The binder covered a surface of the Bacteroides DUF1893 domain-containing protein made up of an exposed strand edge, neighbouring loops and a largely hydrophobic patch between helices. All structures and binding outcomes described here were predicted by computation, and none was measured in an experiment.

Target sequence: MYQADSAFMKGAAIADKVIGKGAAALMVLGGFKTVYADIISTPALALLCEAGIETTFAQEVPHIINRDKTGWCPLETACMELNTVEEMYPVIQNFISRIRAK

Starting binder sequence: MLKSFKSKVIIEFKDKGKTRTLTFEVTEDNLDEFKKILRKILKNGRPKITIDPPDDDDYNADSYIASIIFLKAIIEVLKKQ

This is the structural model for those sequences.
């Protein structure tokens, strides 16, 4: 009881504008208890729900799309076939590194 | 080619029983400084964090990327290790 309370009592709440599967994975790793999204993708919502995180949102979409509207956001695509947040973290890290390296 | 990303980050937390709200404009240049401040805030309790990147076009693709960058920094602090 005390150890479980300590772990859960450190969880935070987060609100974000757009939550795709990669963001959901980070929120699971961060230990958030509640999440709010303006826009959330179906795979992201599934991941948060599987983790037991209380999630509310204004709009659910099938996937986060890219800026040009030609397909999925590259990070959404990269995480699509991954099942665990542990798998997704290095993919997210690489994505960020590639964007920042320009 | 790219791109300084930035986001407004709003942190609500309890400080000595009183609710406080701090608003930051987090950029890649001040990210380490932001993480230090967040670490101090976490000693005071469990915050509510809002990531509010600038609006972009209808699909918010740049907003999502900014959110990912700053969310990763936030969870690095929350995990503590």
């Amino acid at each position: 009881m005390y150890q479980a309370d300590s772990a859960f009592m450190k969880g935070a709440a987060i609100a974000d504008k757009v939550i795709g599967k990669g963001a959901a994975a980070l929120m699971v790793l961060g230990g958030f208890k509640t999440v709010y999204a303006d826009i959330i993708s179906t795979p992201a919502l599934a991941l948060l729900c599987e983790a037991g995180i209380e999630t509310t949102f204004a709009q659910e979409v099938p996937h986060i799309i890219n800026r040009d509207k030609t397909g999925w956001c590259p990070l959404e695509t990269a995480c699509m076939e991954l099942n665990t947040v542990e798998e997704m973290y290095p993919v997210i890290q690489n994505f960020i590194s590639r964007i920042r390296a320009k | 080619m790219l791109k300084s990303f930035k986001s407004k980050v709003i942190i609500e937390f309890k400080d000595k029983g009183k609710t406080r709200t701090l608003t930051f404009e987090v950029t890649e240049d001040n990210l380490d400084e932001f993480k230090k401040i967040l670490r101090k805030i976490l000693k005071n309790g469990r915050p509510k964090i809002t990531i509010d990147p600038p609006d972009d076009d209808d699909y918010n693709a740049d907003s999502y990327i900014a959110s990912i960058i700053f969310l990763k920094a936030i969870i690095e602090v929350l995990k503590k290790q």

The binder's third strand paired with the backbone of target Ala13 and Ala15, while its second helix lay across target Val18, Ala23, Leu26, Leu75 and Ile96. Each variant carried binder replacements made on the current lead, initially the starting design, and was compared with it.

## Variant 1: position 48

The first replacement was lysine 48 to methionine, at a strand position resting on target Ala13. Predicted affinity was essentially unchanged, and the lysine stayed. Methionine also reached target Ile14 and Ala15, but this wider packing brought no evident benefit.

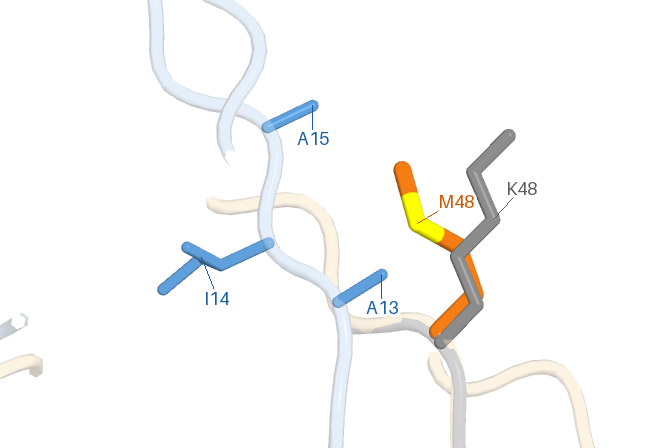
Lysine 48 to methionine beside target Ala13, Ile14 and Ala15, with the old side chain gray, the new one orange and target residues blue. Here and below, any dashes link polar atoms that lie close in one sampled model; a bond that most other predictions lack is treated as absent in the text.

## Variant 2: position 63

Serine 63 to phenylalanine enlarged a helix residue that only grazed target Lys17. The variant scored below the current lead. The ring packed against target Lys17 and Val18, but several contacts elsewhere disappeared, suggesting that its bulk disturbed the binder's seating.

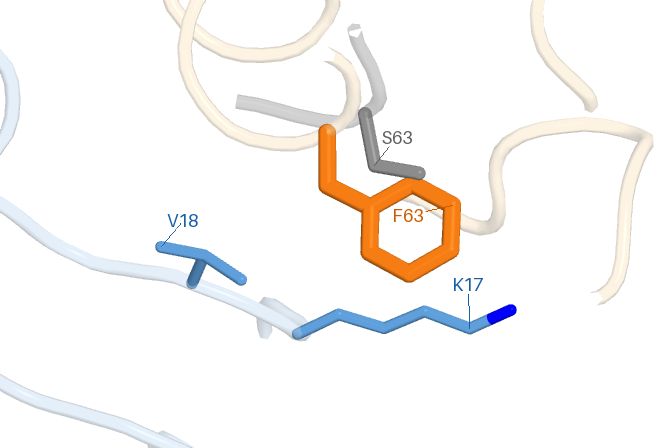
Serine 63 to phenylalanine near target Lys17 and Val18.

## Variant 3: positions 64 and 68

Tyrosine 64 to glutamate was combined with isoleucine 68 to threonine. The tyrosine had nestled among target residues including Val18, Gly20, Cys73 and Leu75, and the isoleucine against target Ala23, Leu75 and Ile96. Predicted affinity decreased. Glu64 hydrogen-bonded to the target Gly20 backbone but lay near target Glu76, while Thr68 touched only target Leu75. Charge repulsion may have contributed, although neither replacement was isolated.

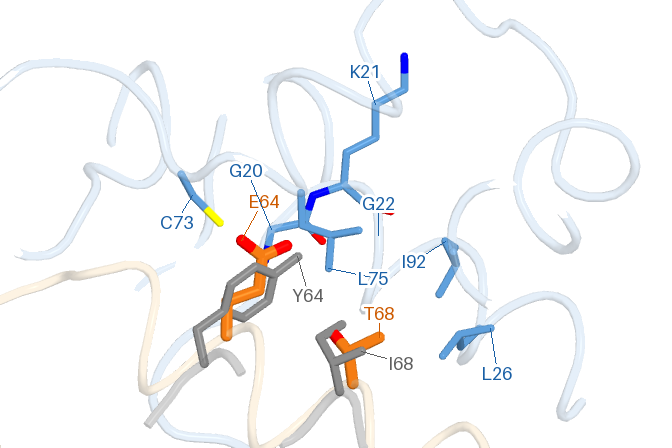
Tyrosine 64 to glutamate and isoleucine 68 to threonine among target Gly20, Leu26, Cys73 and Leu75.

## Variant 4: position 76

Glutamate 76 to arginine reversed a charge on the binder helix, in marginal contact with target Tyr89. The variant scored level with the current lead and was set aside. Arginine was equally peripheral, which probably explained the tolerance.

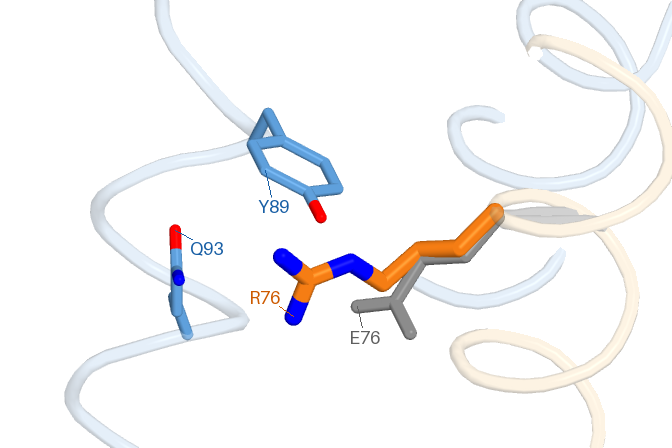
Glutamate 76 to arginine near target Tyr89 and Gln93.

## Variant 5: positions 46 and 68

Arginine 46 to leucine, in a loop touching target Gly11, accompanied isoleucine 68 to threonine, which altered the helix contact with target Ala23, Leu75 and Ile96. Predicted affinity increased, and this variant became the current lead. Leu46 added target Ala12, whereas Thr68 kept only target Leu75. Binder Ala61 and Ile65 now met target Cys73, so the helix may have settled differently, but the gain could not be assigned to either replacement.

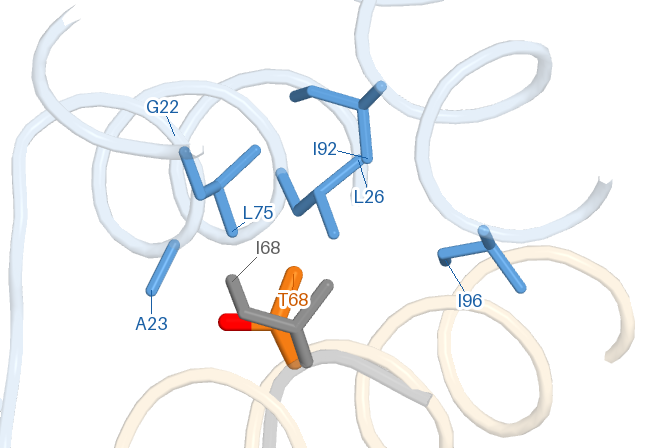
Isoleucine 68 to threonine among target Ala23, Leu26, Leu75 and Ile96.

## Variant 6: position 55

Aspartate 55 to tyrosine changed a loop residue that formed a salt bridge with target Lys17. The variant scored above the current lead and took its place. Tyr55 made a backbone hydrogen bond to that lysine, and binder Tyr59, Ala61 and Ser63 gained contacts with target Arg67, Asn66 and Val18, respectively. The benefit plausibly came from a better fit of this whole segment, since exposed salt bridges often contribute little.

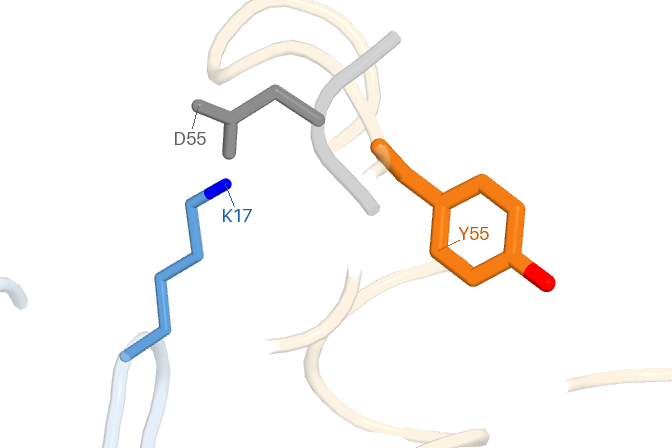
Aspartate 55 to tyrosine beside target Lys17.

## Variant 7: positions 46 and 48

Leucine 46 to arginine and lysine 48 to arginine altered residues lying along target Gly11, Ala12 and Ala13. Predicted affinity held steady, and neither was adopted. Arg46 touched only target Gly11, and Arg48 scarcely reached target Ala13. This suggested that Leu46 was not essential to the earlier gain.

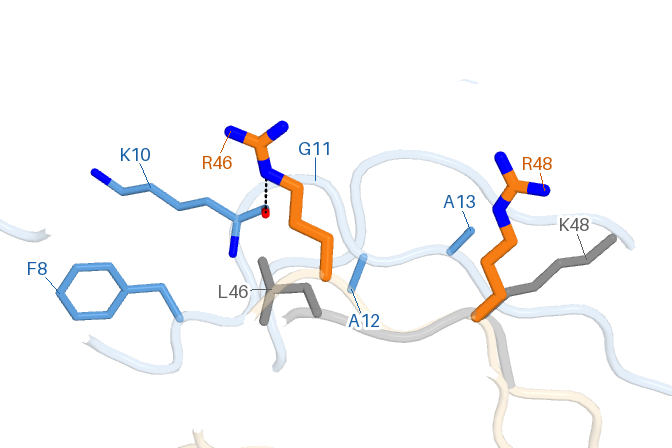
Leucine 46 to arginine and lysine 48 to arginine near target Gly11, Ala12 and Ala13.

## Variant 8: position 50

Threonine 50 to valine exchanged a hydroxyl for a methyl group against target Ala15. With no clear change in predicted affinity, the threonine remained. Valine kept the same contact, consistent with the similar shapes of these strand-favoring residues.

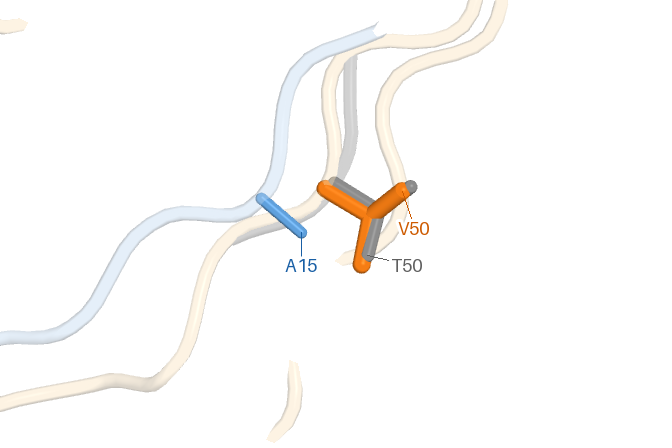
Threonine 50 to valine beside target Ala15.

## Variant 9: positions 28 and 75

Glutamate 28 to aspartate shortened a loop residue that brushed target Arg100, and isoleucine 75 to valine shortened a helix residue on target Leu26 and Gly30. The pair scored about the same as the current lead and was not retained. Asp28 formed a salt bridge with target Arg100 and Val75 added target Leu29, without apparent net benefit.

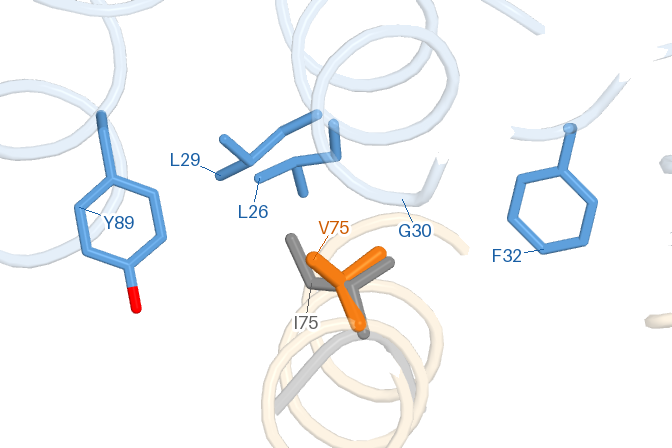
Isoleucine 75 to valine near target Leu26, Leu29 and Gly30.

## Variant 10: positions 46 and 78

Leucine 46 to methionine, beside target Gly11 and Ala12, came with leucine 78 to glutamate, where the helix end rested on target Phe32. Predicted affinity decreased sharply. Met46 retained only target Gly11, and Glu78 left the phenylalanine, barely reaching target Met1. Because position 46 had tolerated arginine, placing a charge at the hydrophobic position 78 was the likelier cause.

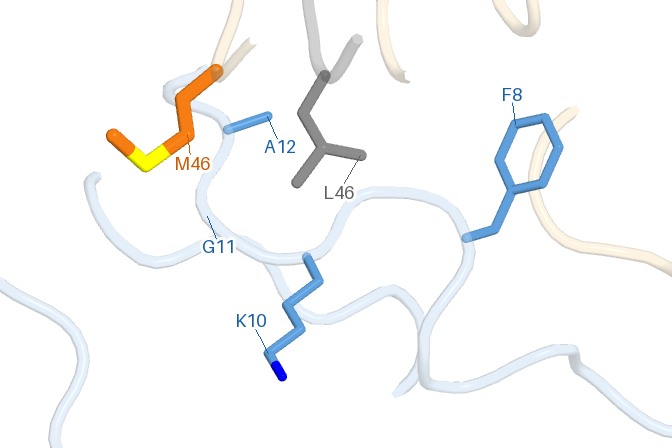
Leucine 46 to methionine near target Phe8, Gly11 and Ala12.

## Variant 11: positions 28 and 67

Glutamate 28 to tryptophan was paired with serine 67 to tryptophan. The glutamate had skimmed target Arg100, and the serine had hydrogen-bonded to target Asp16. This variant scored far below the current lead. Trp28 lay against target Ile96 and Arg100, while Trp67 still bonded to target Asp16 and added Val18 and Met27. A large ring beneath the helix may have crowded the interface, though Trp28 could also have contributed.

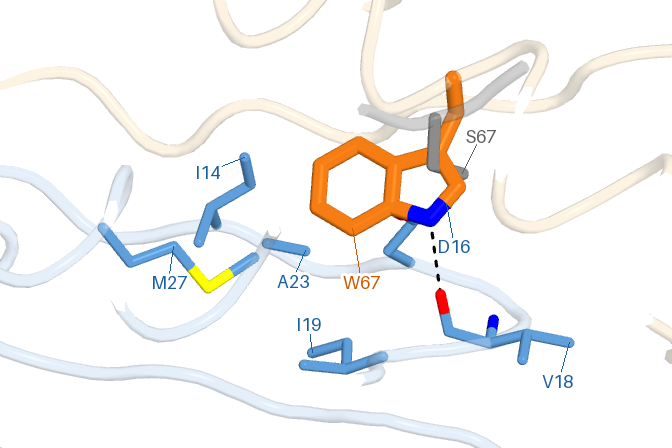
Serine 67 to tryptophan among target Asp16, Val18 and Met27.

## Variant 12: positions 55 and 75

Tyrosine 55 to glutamate changed the residue making a backbone bond to target Lys17, and isoleucine 75 to threonine changed one covering target Leu26 and Gly30. A decrease in predicted affinity followed. Glu55 hardly touched the lysine, while Thr75 hydrogen-bonded to the target Leu26 backbone and contacted Leu29 and Gly30. Either returning an acid to the loop or adding polarity to a hydrophobic patch could have been responsible.

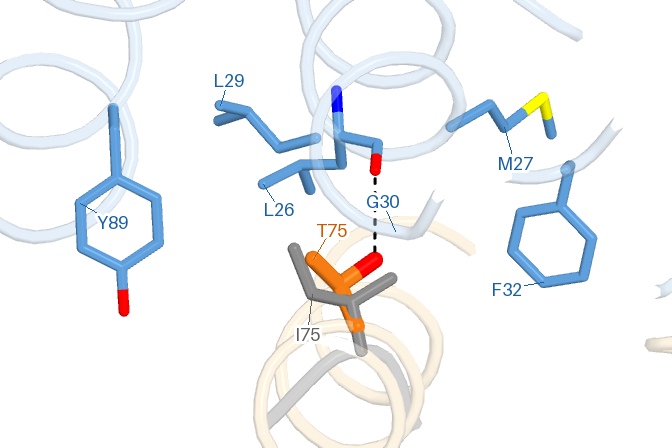
Isoleucine 75 to threonine near target Leu26, Leu29 and Gly30.

## Variant 13: position 71

Leucine 71 to valine trimmed a helix residue contacting target Ala23, Leu26, Met27 and Phe32. The variant scored on a par with the current lead, which was kept. Valine reached only target Leu26 and Met27, apparently enough packing at this site.

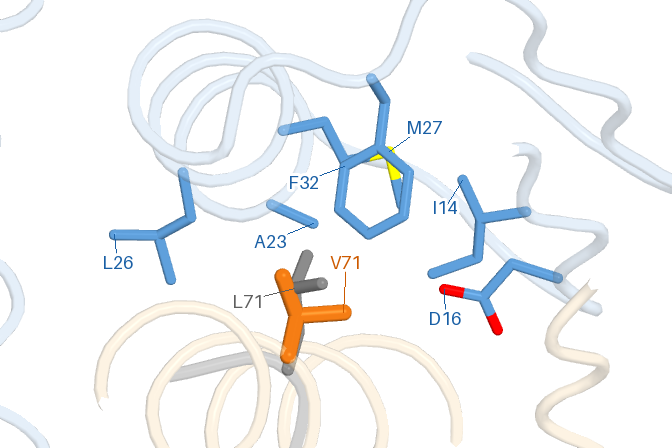
Leucine 71 to valine among target Ala23, Leu26, Met27 and Phe32.

## Variant 14: positions 55 and 65

Tyrosine 55 to phenylalanine, at the backbone bond to target Lys17, accompanied isoleucine 65 to leucine, against target Cys73 and Phe95. Together they scored below the current lead. Both residues kept those contacts, and Leu65 added target Leu75, so local contacts did not explain the result. The loss of a backbone hydrogen bond between binder Ala61 and target Ile65 may have mattered.

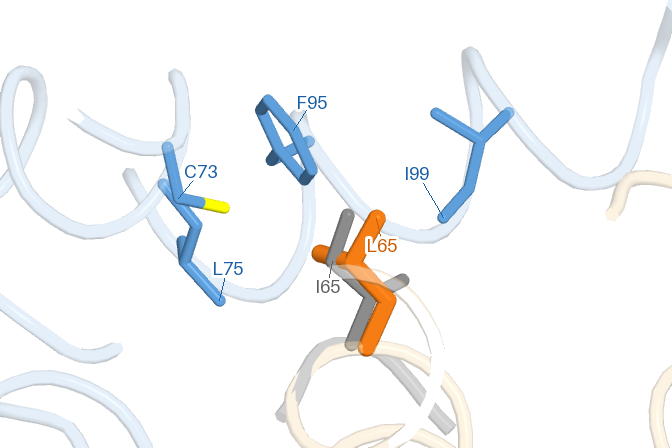
Isoleucine 65 to leucine among target Cys73, Leu75 and Phe95.

## Variant 15: positions 59 and 64

Tyrosine 59 to glycine was made with tyrosine 64 to phenylalanine. Binder Tyr59 had leaned on target Arg67, and Tyr64 had filled its pocket while hydrogen-bonding to the backbone of target Lys21 and Gly22. Predicted affinity decreased greatly. Gly59 had no persistent contact, and Phe64 lost the hydrogen bonds but still touched target Val18, Gly20, Cys73 and Leu75. Glycine may have loosened the loop before the helix, although its effect was not isolated.

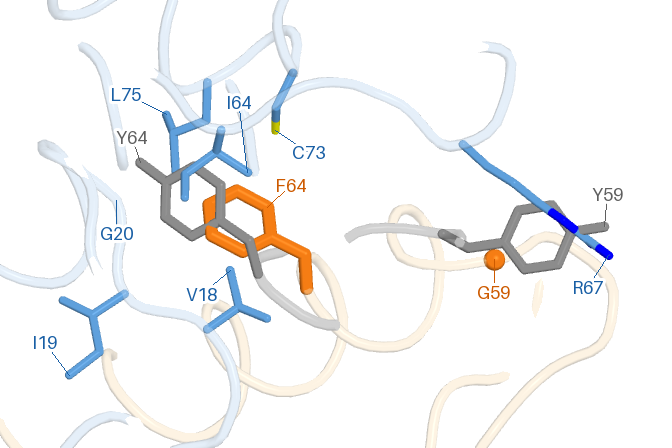
Tyrosine 59 to glycine and tyrosine 64 to phenylalanine near target Val18, Arg67, Cys73 and Leu75.

## Variant 16: positions 51 and 64

Isoleucine 51 to histidine altered a strand residue packed against target Ile14, and tyrosine 64 to leucine altered the occupant of the pocket beside target Val18. The result scored far below the current lead. His51 kept its backbone pairing with target Ala15 but exchanged target Ile14 for a hydrogen bond and packing with Asp16. Leu64 retained only target Val18, Ile64 and Leu75. A polar ring on the strand, a poorly fitting leucine or both could have accounted for the loss.

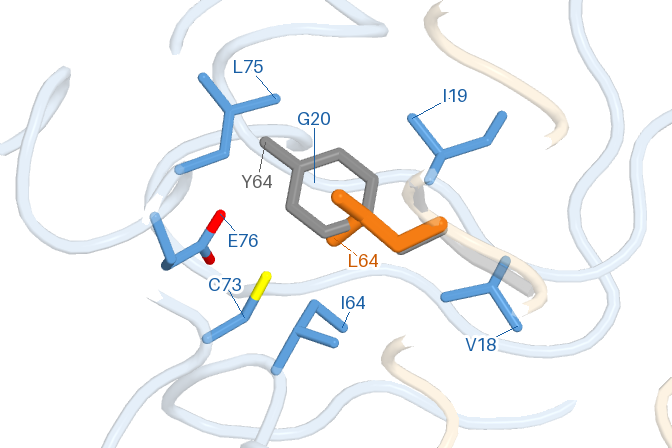
Tyrosine 64 to leucine among target Val18, Ile64 and Leu75.

## Variant 17: position 64

Tyrosine 64 to alanine, made alone, removed the ring from that pocket along with the bonds to target Lys21 and Gly22. Predicted affinity stayed about the same, and the tyrosine was retained. Alanine touched only target Val18, so the contacts did not explain this tolerance. The result pointed toward Gly59 and His51 in the preceding losses, without showing that phenylalanine or leucine was harmless here.

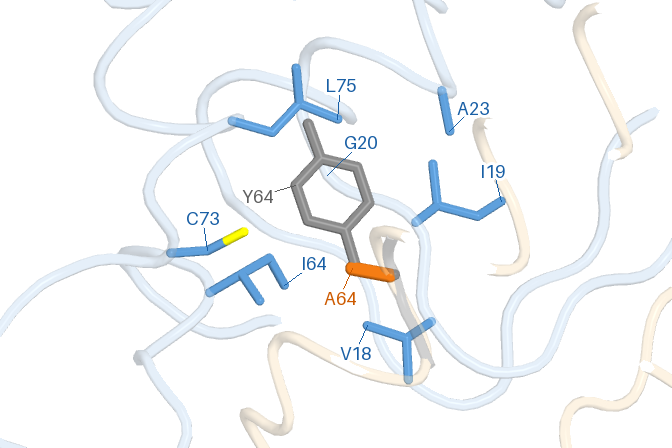
Tyrosine 64 to alanine among target Val18, Gly20, Cys73 and Leu75.

## Variant 18: position 49

Isoleucine 49 to tyrosine changed a residue whose backbone paired with target Ala13 and Ala15. It scored level with the current lead and was not carried forward. Tyrosine preserved the pairing and reached target Ala12, Ile14 and Phe32. Binder Pro47 lost its bond to target Ala13 and binder Leu78 left target Phe32, possibly offsetting those additions.

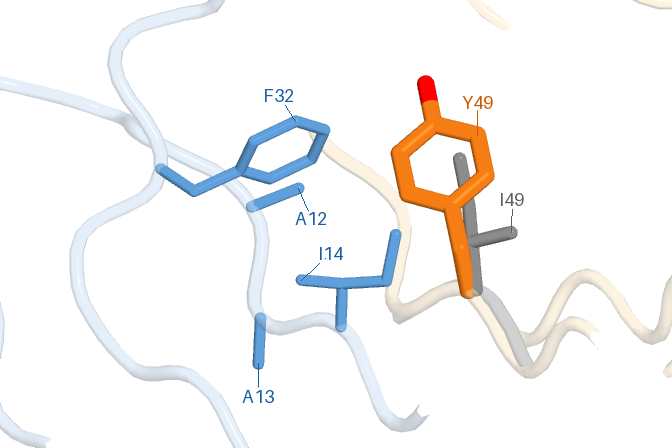
Isoleucine 49 to tyrosine near target Ala12, Ala13, Ile14 and Phe32.

## Variant 19: position 48

Lysine 48 to arginine, on its own, changed the strand residue over target Ala13. Predicted affinity showed no clear change, leaving the current lead in place. Arginine lay against target Phe8 instead, again suggesting a permissive position.

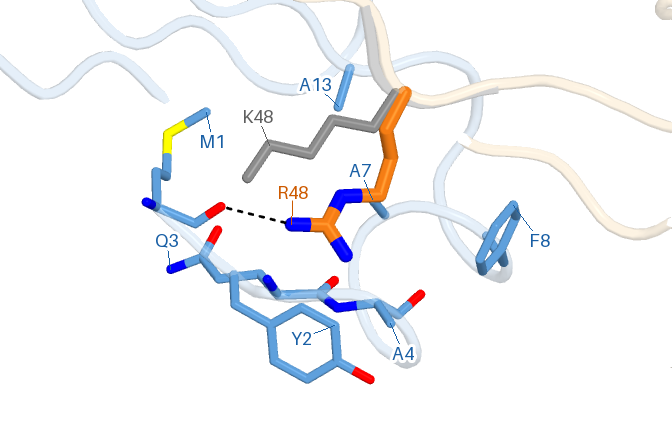
Lysine 48 to arginine near target Phe8 and Ala13.

## What the predictions favored

The best design overall was variant 6, which scored far above the start and carried arginine 46 to leucine, aspartate 55 to tyrosine and isoleucine 68 to threonine.

Final binder sequence: MLKSFKSKVIIEFKDKGKTRTLTFEVTEDNLDEFKKILRKILKNGLPKITIDPPYDDDYNADSYIASTIFLKAIIEVLKKQ

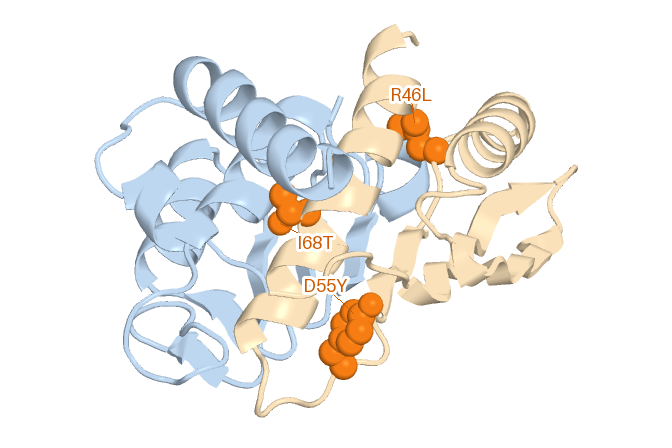
The final complex, with the target pale blue, the binder pale orange and side chains that differ from the start as orange spheres.

The predictions favored a binder whose residues 47 to 51 paired through their backbone with target Ala13 and Ala15, with considerable side-chain freedom at 48 and 49. Its helix presented hydrophobic residues at 65, 69, 71, 75 and 78, a small serine at 67 toward target Asp16, and threonine at 68, whose contribution was never tested alone. Tyrosine in place of aspartate at 55 was the only single replacement that increased predicted affinity. Binder Tyr64 made extensive contacts yet could give way to alanine, and valine sufficed at 71.

The predictions disfavored phenylalanine at binder position 63. Less certainly, because these came in pairs, they disfavored tryptophan at 67, glutamate at 55, 64 or 78, polar residues at 51 or 75, glycine at 59, and Phe55 combined with Leu65. They pointed to small residues where the helix lay close to the target and nonpolar ones over its hydrophobic patch, while added contacts alone did not reliably increase predicted affinity.